# A nanobody against an acidic patch on a Photorhabdus protein

How does a binder grip a surface where carboxylates lie beside greasy side chains? Burying an acid costs it its water, so it generally needs a polar partner, while its hydrophobic neighbors need close-fitting cover. Our target, an immunity protein 30 domain-containing protein from Photorhabdus, poses this problem. Every structure and every verdict on binding here comes from computation, not experiment.

Target sequence: MNLIEDLKKSSSMDSPESIRIFSNTLRKMAESKDKKYLPIILNYLDDESEYTDMMKEIMGMAESFEAIDYVSTIIGFNEVLQKKALDWLDIIHYRITNSEKHIDI

Starting nanobody: QVQLQESGGGLVQPGGSLRLSCAASGFTLSDYSFRWYRQAPGEEREFVAFIRKLTGITNYADSVKGRFTISRDNGKNTLYLQMNSLKPEDTAVYFCVARRLGQPLSWGQGTQVTVSS

Predicted complex (target, then binder):
Amino acid sequence: MNLIEDLKKSSSMDSPESIRIFSNTLRKMAESKDKKYLPIILNYLDDESEYTDMMKEIMGMAESFEAIDYVSTIIGFNEVLQKKALDWLDIIHYRITNSEKHIDI
Amino acid sequence: QVQLQESGGGLVQPGGSLRLSCAASGFTLSDYSFRWYRQAPGEEREFVAFIRKLTGITNYADSVKGRFTISRDNGKNTLYLQMNSLKPEDTAVYFCVARRLGQPLSWGQGTQVTVSS
């Protein structure tokens, strides 16, 4: 099954089942260590989403990738995130500046 | 609920300056971030300026960069927009806008800025 398609199909988060599938798919993407998934998962951040626990999980899974891949993706995806996830981006930047793992990258 | 009250609008000549203020009140104000939008007659609401709650980084629309400055008073729950070198195209109703994550934007009632000879 295509992880990108599974994530998309469960992204409504309108049932316990869709939330569970979305979360499990995020975990599989993070476990793959394939940086192609980073912009894909970050694209689901949304300042208006009521599913704030899932937004935190997206951020946490992105942070689990190799530090260089994570930080470089945030830098490159900044303009996209500014449009719909500006407040989550503020949190991301704050966490980067307070992380020994990420701060010097 | 957050309540937002703008002030400081008015009539000013081209090249002049105004300072807009937005007083925020309500429960859990520390959860909110703030920004300015504007709306000219017959136009859609337009982003003007944002100050990031946690980092303090500011962002501006290209049309106002170098002329407008957003700032926040740490102790007063007050957002400011300093507008310098005003032009006729800056004429609009200016809105203070707040966001709590997971909620739609909360809008003030707006303050009119008119730049005219």

Numbering runs sequentially along each chain, without an antibody scheme. The target offers a loop bearing Asp47 and Glu48, and a helical surface including Leu86, Asp87, Trp88, Asp90, Ile91 and Tyr94. The nanobody's CDR1 meets Asp87, CDR2 lies along the helix, and CDR3 reaches the loop. Each variant is built on the incumbent, the best design so far, and compared with it.

## Phe50Tyr/Arg52His

What happens with a hydroxyl added at 50 and a shorter side chain at 52? The pair is expected to reduce affinity. In the incumbent's CDR2, Phe50 covers target Leu86, while Arg52 lies against Leu89 and Asp90 and hydrogen-bonds to His93. The variant cannot be placed reliably, so its contacts are unknown.

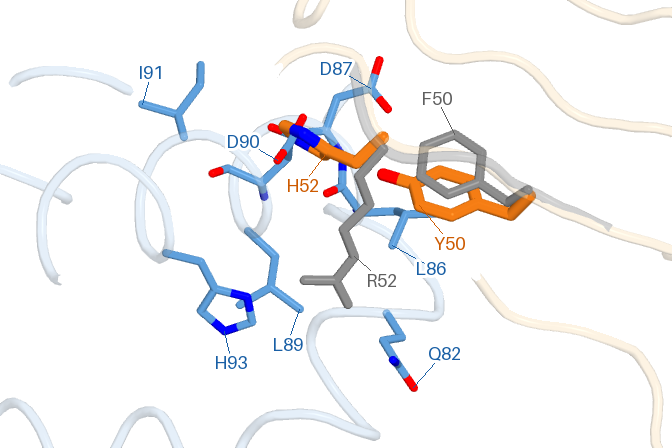
Phe50Tyr/Arg52His, laid onto the incumbent's pose near target Leu86, Asp90 and His93, with old side chains gray, new ones orange and target residues blue. Dashes in these pictures mark polar contacts in a single prediction; the description keeps to bonds found in a majority of the models.

## Phe50Arg/Arg99Gln

Can a positive charge move from CDR3 to CDR2? Predicted affinity falls, and the binding geometry becomes uncertain. Glutamine cannot reproduce Arg99's salt bridge to target Glu48, and arginine is probably poorer cover for Leu86 than Phe50.

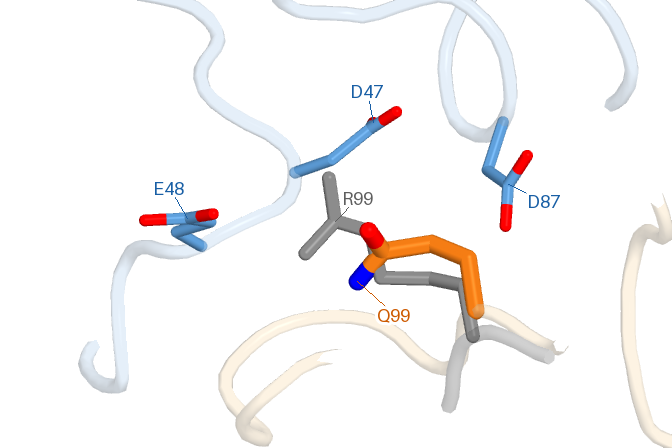
Arg99Gln on the incumbent's pose, near target Asp47, Glu48 and Asp87.

## Arg52Leu/Gln103Arg

What if the charge instead leaves 52 and appears at 103? This is expected to enhance affinity greatly, and the variant becomes the incumbent. Leu52 gives up target Leu89 and His93 to rest against Leu86 and Asp90. In CDR3, Arg103 only grazes Asp47 and Glu48, as glutamine did. Hydrophobic contact and longer-range attraction could each contribute.

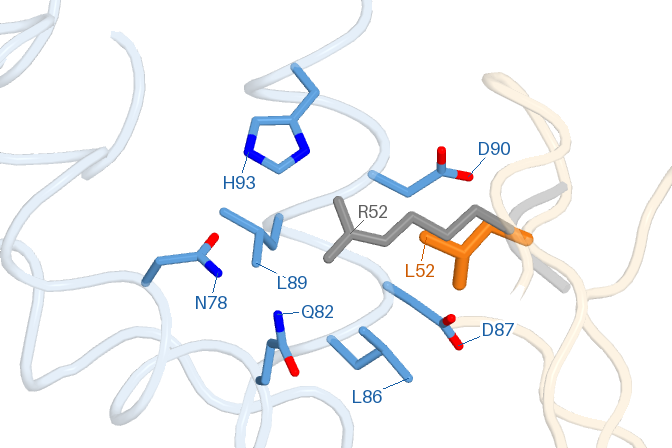
Arg52Leu near target Leu86, Leu89, Asp90 and His93.

## Phe50Val/Leu101Phe

Does the aromatic ring serve better in CDR3? The exchange is expected to reduce affinity. Val50 still reaches target Leu86. Phe101 keeps Trp88 and finds Ile91, but drops leucine's contacts with Asp47 and Asp87. A new salt bridge from binder Arg99 to Asp87 apparently cannot compensate.

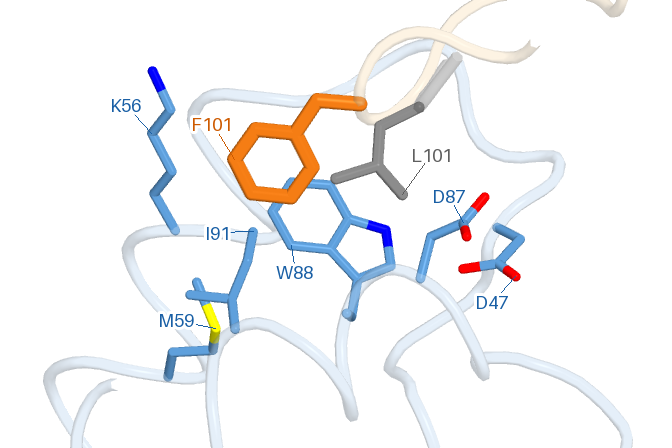
Leu101Phe near target Asp47, Asp87, Trp88 and Ile91.

## Thr55Val/Leu101Arg

With acids nearby, how does arginine at 101 fare, alongside valine at 55? A large drop in affinity is predicted, with no dependable pose. Valine lacks the hydroxyl that lets CDR2's Thr55 bond to target Asp90, and arginine brings charge where Leu101 lay against Trp88.

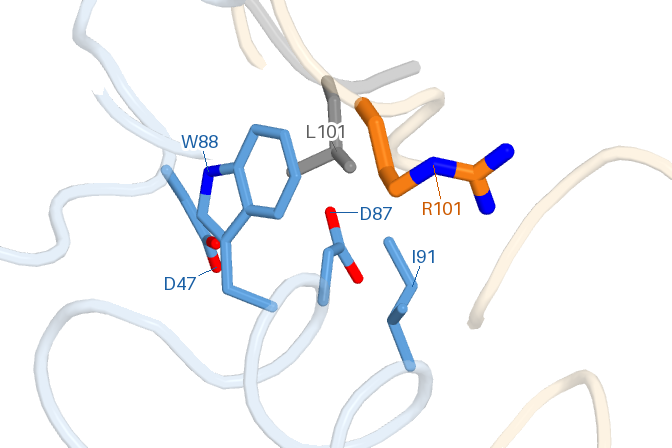
Leu101Arg near target Asp47, Asp87 and Trp88.

## Leu52Ile/Leu54Pro

How does CDR2 respond to stiffer residues? Expected affinity falls sharply, and the pose is unresolved. Leu54 covers target Ile91 and Tyr94 and makes a backbone hydrogen bond to Asp90. Proline has no amide hydrogen to donate, and isoleucine's earlier branch may fit differently against Leu86.

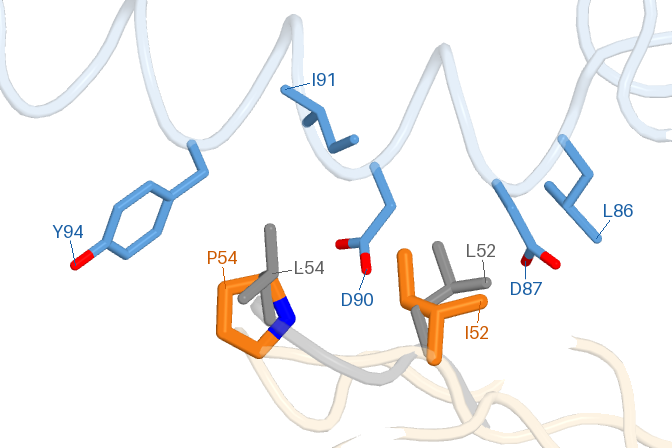
Leu52Ile/Leu54Pro on the incumbent's pose, near target Leu86, Asp90, Ile91 and Tyr94.

## Leu101His/Gly102Asn

Would polar side chains suit this stretch of CDR3? They are expected to reduce affinity substantially. Gly102 bonds backbone to backbone with target Asp47, which may require glycine's flexibility, and histidine is less greasy beside Trp88. Without a trustworthy pose, both explanations remain guesses.

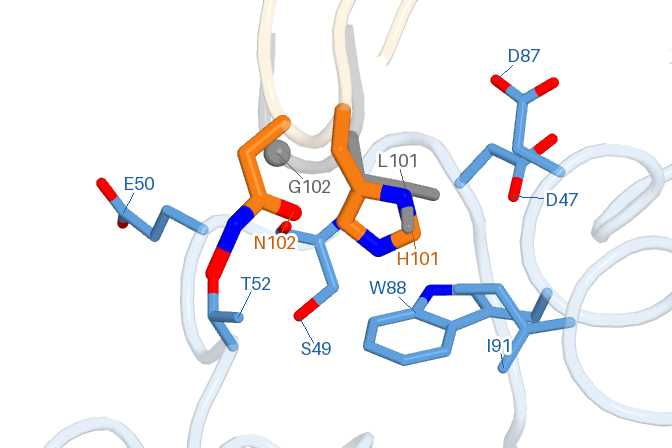
Leu101His/Gly102Asn near target Asp47, Glu50, Asp87 and Trp88.

## Arg35Lys/Leu101Lys

What do lysines do at 35 and 101? Modelled affinity drops steeply, and no clear arrangement emerges. CDR1's Arg35 forms a salt bridge with target Asp87, and lysine keeps the charge but loses the forked geometry. Position 101 again loses its hydrophobic leucine, so arginine's necessity is unproven.

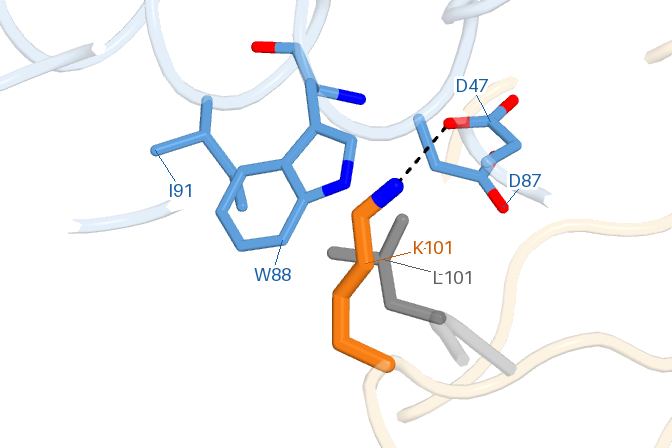
Leu101Lys near target Asp47, Asp87 and Trp88.

## Leu52Asn/Asn59Glu

How about an amide at 52 and an acid at 59? Together they are expected to reduce affinity greatly, leaving the pose uncertain. Leu52's hydrophobic contact with target Leu86 is at stake. CDR2's Asn59 merely brushes Gln82, but glutamate brings negative charge toward an acidic surface.

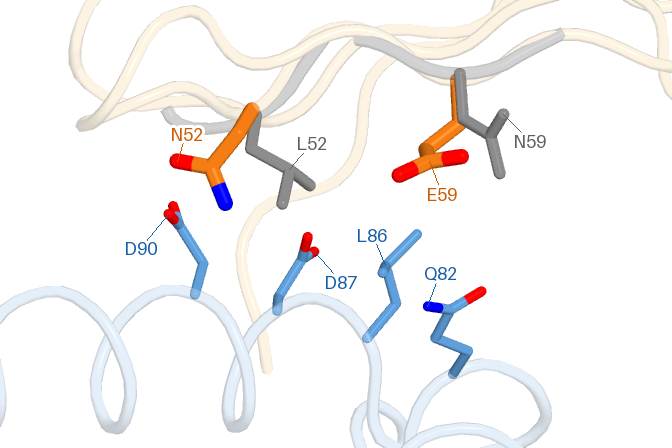
Leu52Asn/Asn59Glu on the incumbent's pose, near target Gln82, Leu86 and Asp90.

## Leu52Ile/Arg99Tyr

Can tyrosine stand in at 99, with isoleucine at 52? The prediction is much weaker binding, without a settled pose. In this incumbent, Arg99 forms salt bridges with target Asp47 and Glu48, which neutral tyrosine cannot do. Isoleucine's share is unknown.

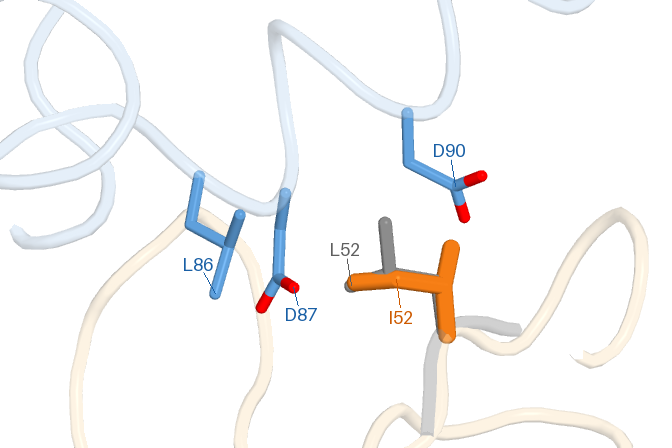
Leu52Ile on the incumbent's pose, near target Leu86, Asp87 and Asp90.

## Leu52Ser/Ile57Leu

What follows from serine at 52 and leucine at 57, both in CDR2? The pair is expected to enhance affinity and becomes the incumbent. Ser52 hydrogen-bonds to target Asp90, binder Arg35 now touches Leu86, and Phe50 extends to Asp90. Backbone bonds to Asp90 from binder Lys53, Leu54 and Thr55 disappear. Ile57 hardly met His93, and Leu57 makes no lasting contact. A small hydroxyl-bearing residue may let the loop resettle, though neither mutation is tested alone.

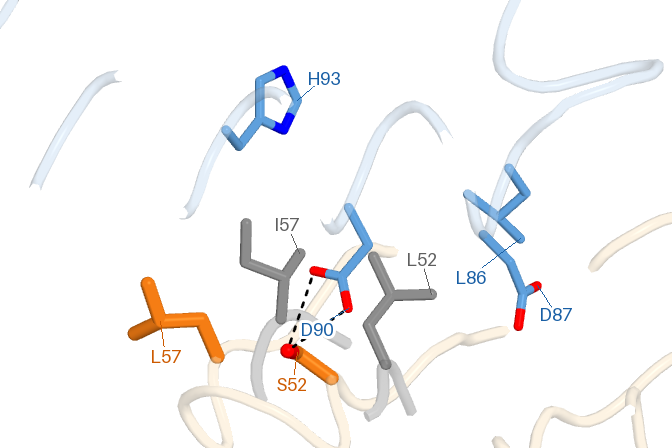
Leu52Ser/Ile57Leu near target Leu86, Asp90 and His93.

## Phe50Leu/Ser52Pro

Do aliphatic residues suit 50 and 52? This combination is expected to reduce affinity markedly. Leu50 keeps target Leu86 but loses Asp90, which Pro52 touches without serine's hydrogen bond. Binder Arg35 leaves Leu86 and gains a salt bridge to Asp47, while Arg99 loses its own. Backbone bonds from Lys53 and Leu54 to Asp90 return, apparently to little avail.

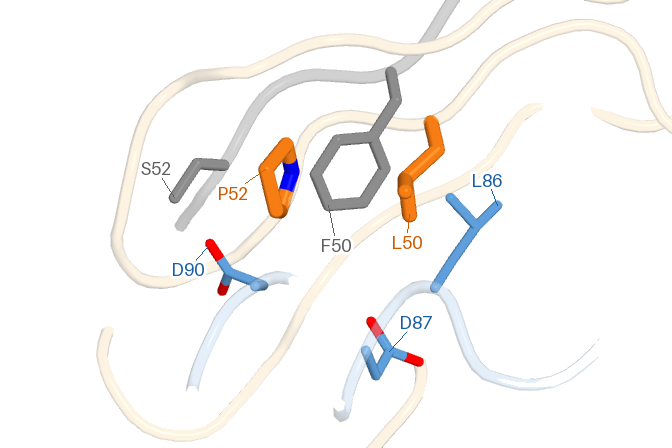
Phe50Leu/Ser52Pro near target Leu86, Asp87 and Asp90.

## Ser52Leu/Arg103Gln

What if 52 returns to leucine and 103 to glutamine? Computed affinity is far lower. Leu52 regains target Leu86 and CDR2's backbone bonds reappear, but serine's bond goes, as do the contacts of Arg35 with Leu86 and Phe50 with Asp90. Since Leu52 fared well alongside Arg103, that peripheral charge may matter more than its faint contacts suggest.

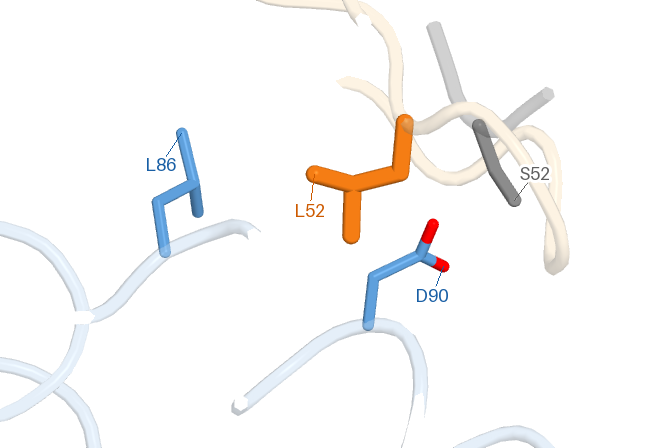
Ser52Leu near target Leu86 and Asp90.

## Phe50His/Lys53Glu

How does CDR2 take a polar ring and a reversed charge? They are expected to reduce affinity considerably, and placement is unreliable. Histidine probably covers target Leu86 less well. Lys53 only skims Asp90, but glutamate there could repel it.

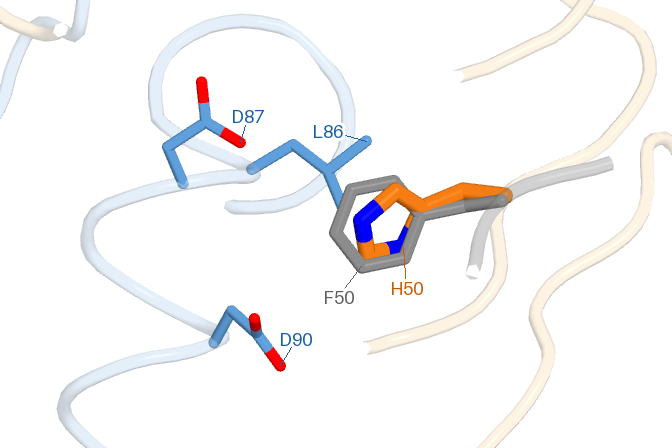
Phe50His near target Leu86, Asp87 and Asp90.

## Arg35Glu/Leu54Ile

And a charge reversal in CDR1, with an isomer swap at 54? Predicted binding weakens severely, with no credible pose. Glutamate would face target Asp87 in place of a salt-bridge partner, a likelier cause than reshaping the side chain against Ile91 and Tyr94.

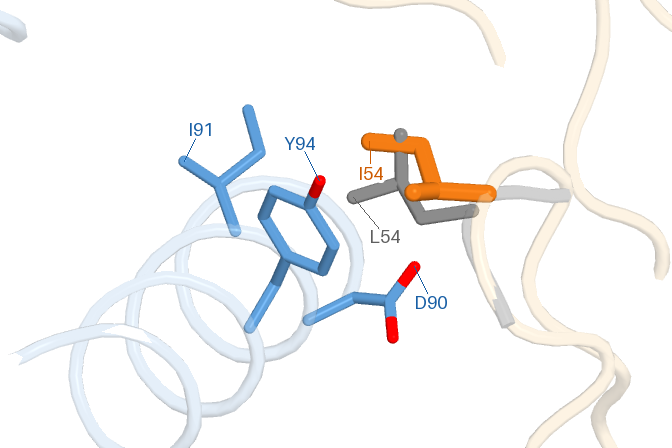
Leu54Ile on the incumbent's pose, near target Asp90, Ile91 and Tyr94.

## Arg99Val/Pro104Ser

What about smaller residues at these CDR3 positions? A large loss of affinity is expected, and the complex is poorly defined. Valine cannot form salt bridges to target Asp47 and Glu48. Pro104 scarcely reaches Glu48, though it may brace the loop.

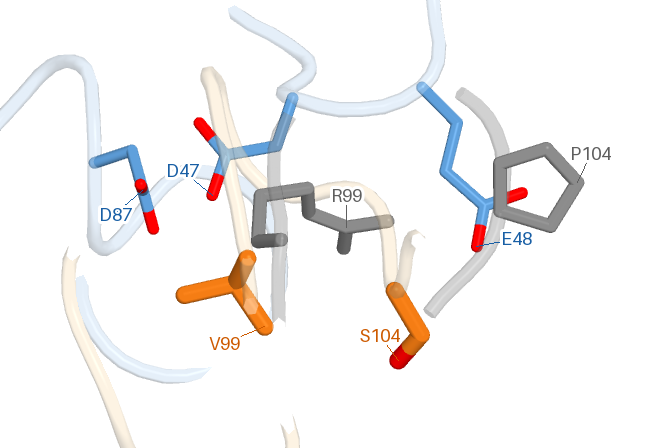
Arg99Val/Pro104Ser on the incumbent's pose, near target Asp47, Glu48 and Asp87.

## Phe50Tyr/Leu101Ile

How much do two conservative mutations matter? They are expected to reduce affinity greatly. Tyr50 gains hydrogen bonds to target Asp87 and the Leu86 backbone but leaves Asp90, to which Lys53 and Leu54 bond again. Ile101 keeps Asp87 and Trp88, yet both it and binder Arg99 lose Asp47. The new bonds seemingly cannot repay a looser hold on the acidic loop.

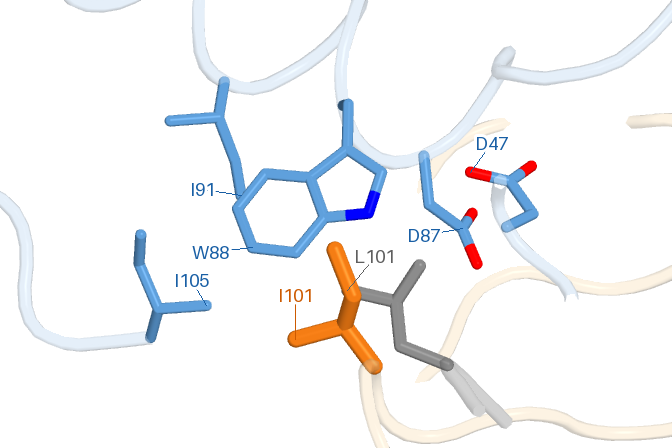
Leu101Ile near target Asp47, Asp87 and Trp88.

## Ser52Leu/Arg99Tyr

What does leucine at 52 do alongside tyrosine at 99? Expected affinity falls a long way, with no reliable pose. The side chains that bond to target Asp90 and pair with Asp47 and Glu48 are both gone, so either loss could be responsible.

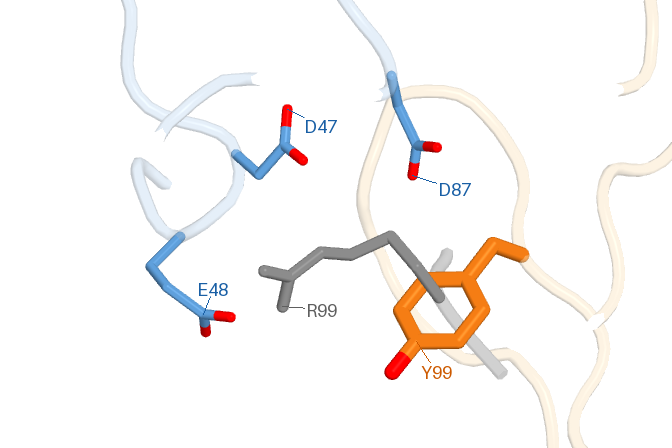
Arg99Tyr near target Asp47, Glu48 and Asp87.

## What this target wants

The best design carries Arg52Ser/Ile57Leu/Gln103Arg. It is expected to bind far more tightly than the starting nanobody, although its modelled interface is only moderately certain.

Final nanobody: QVQLQESGGGLVQPGGSLRLSCAASGFTLSDYSFRWYRQAPGEEREFVAFISKLTGLTNYADSVKGRFTISRDNGKNTLYLQMNSLKPEDTAVYFCVARRLGRPLSWGQGTQVTVSS

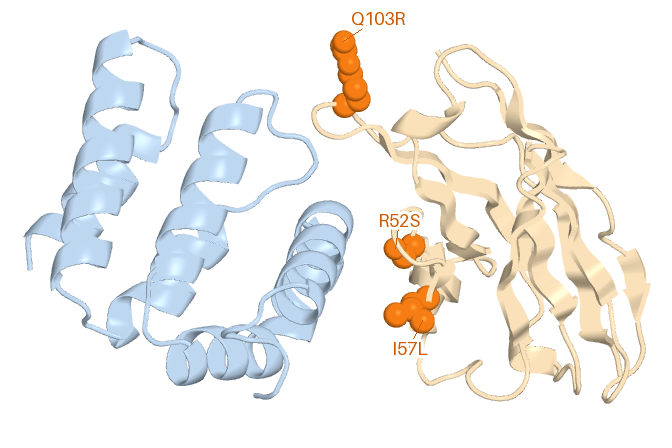
The whole final complex, target pale blue and binder pale orange, with side chains that differ from the start as orange spheres.

The predictions favor matching each acid with a partner: binder Arg35 and Ser33 at target Asp87, Arg99 at Asp47 and Glu48, and a small hydroxyl at 52 for Asp90. Gly102 holds the Asp47 backbone, and Arg103 may help from the edge. They also favor hydrophobic cover, with Phe50 on target Leu86, Leu54 on Ile91 and Tyr94, Thr55 beside Tyr94, and Leu101 between Trp88 and Asp47.

They disfavor adding acids, removing the charge at 99, replacing Phe50 or Leu101 even conservatively, and putting proline at 52 or 54. Extra hydrogen bonds do not guarantee better predicted affinity. Because every variant pairs two mutations, these preferences for individual positions remain inferences.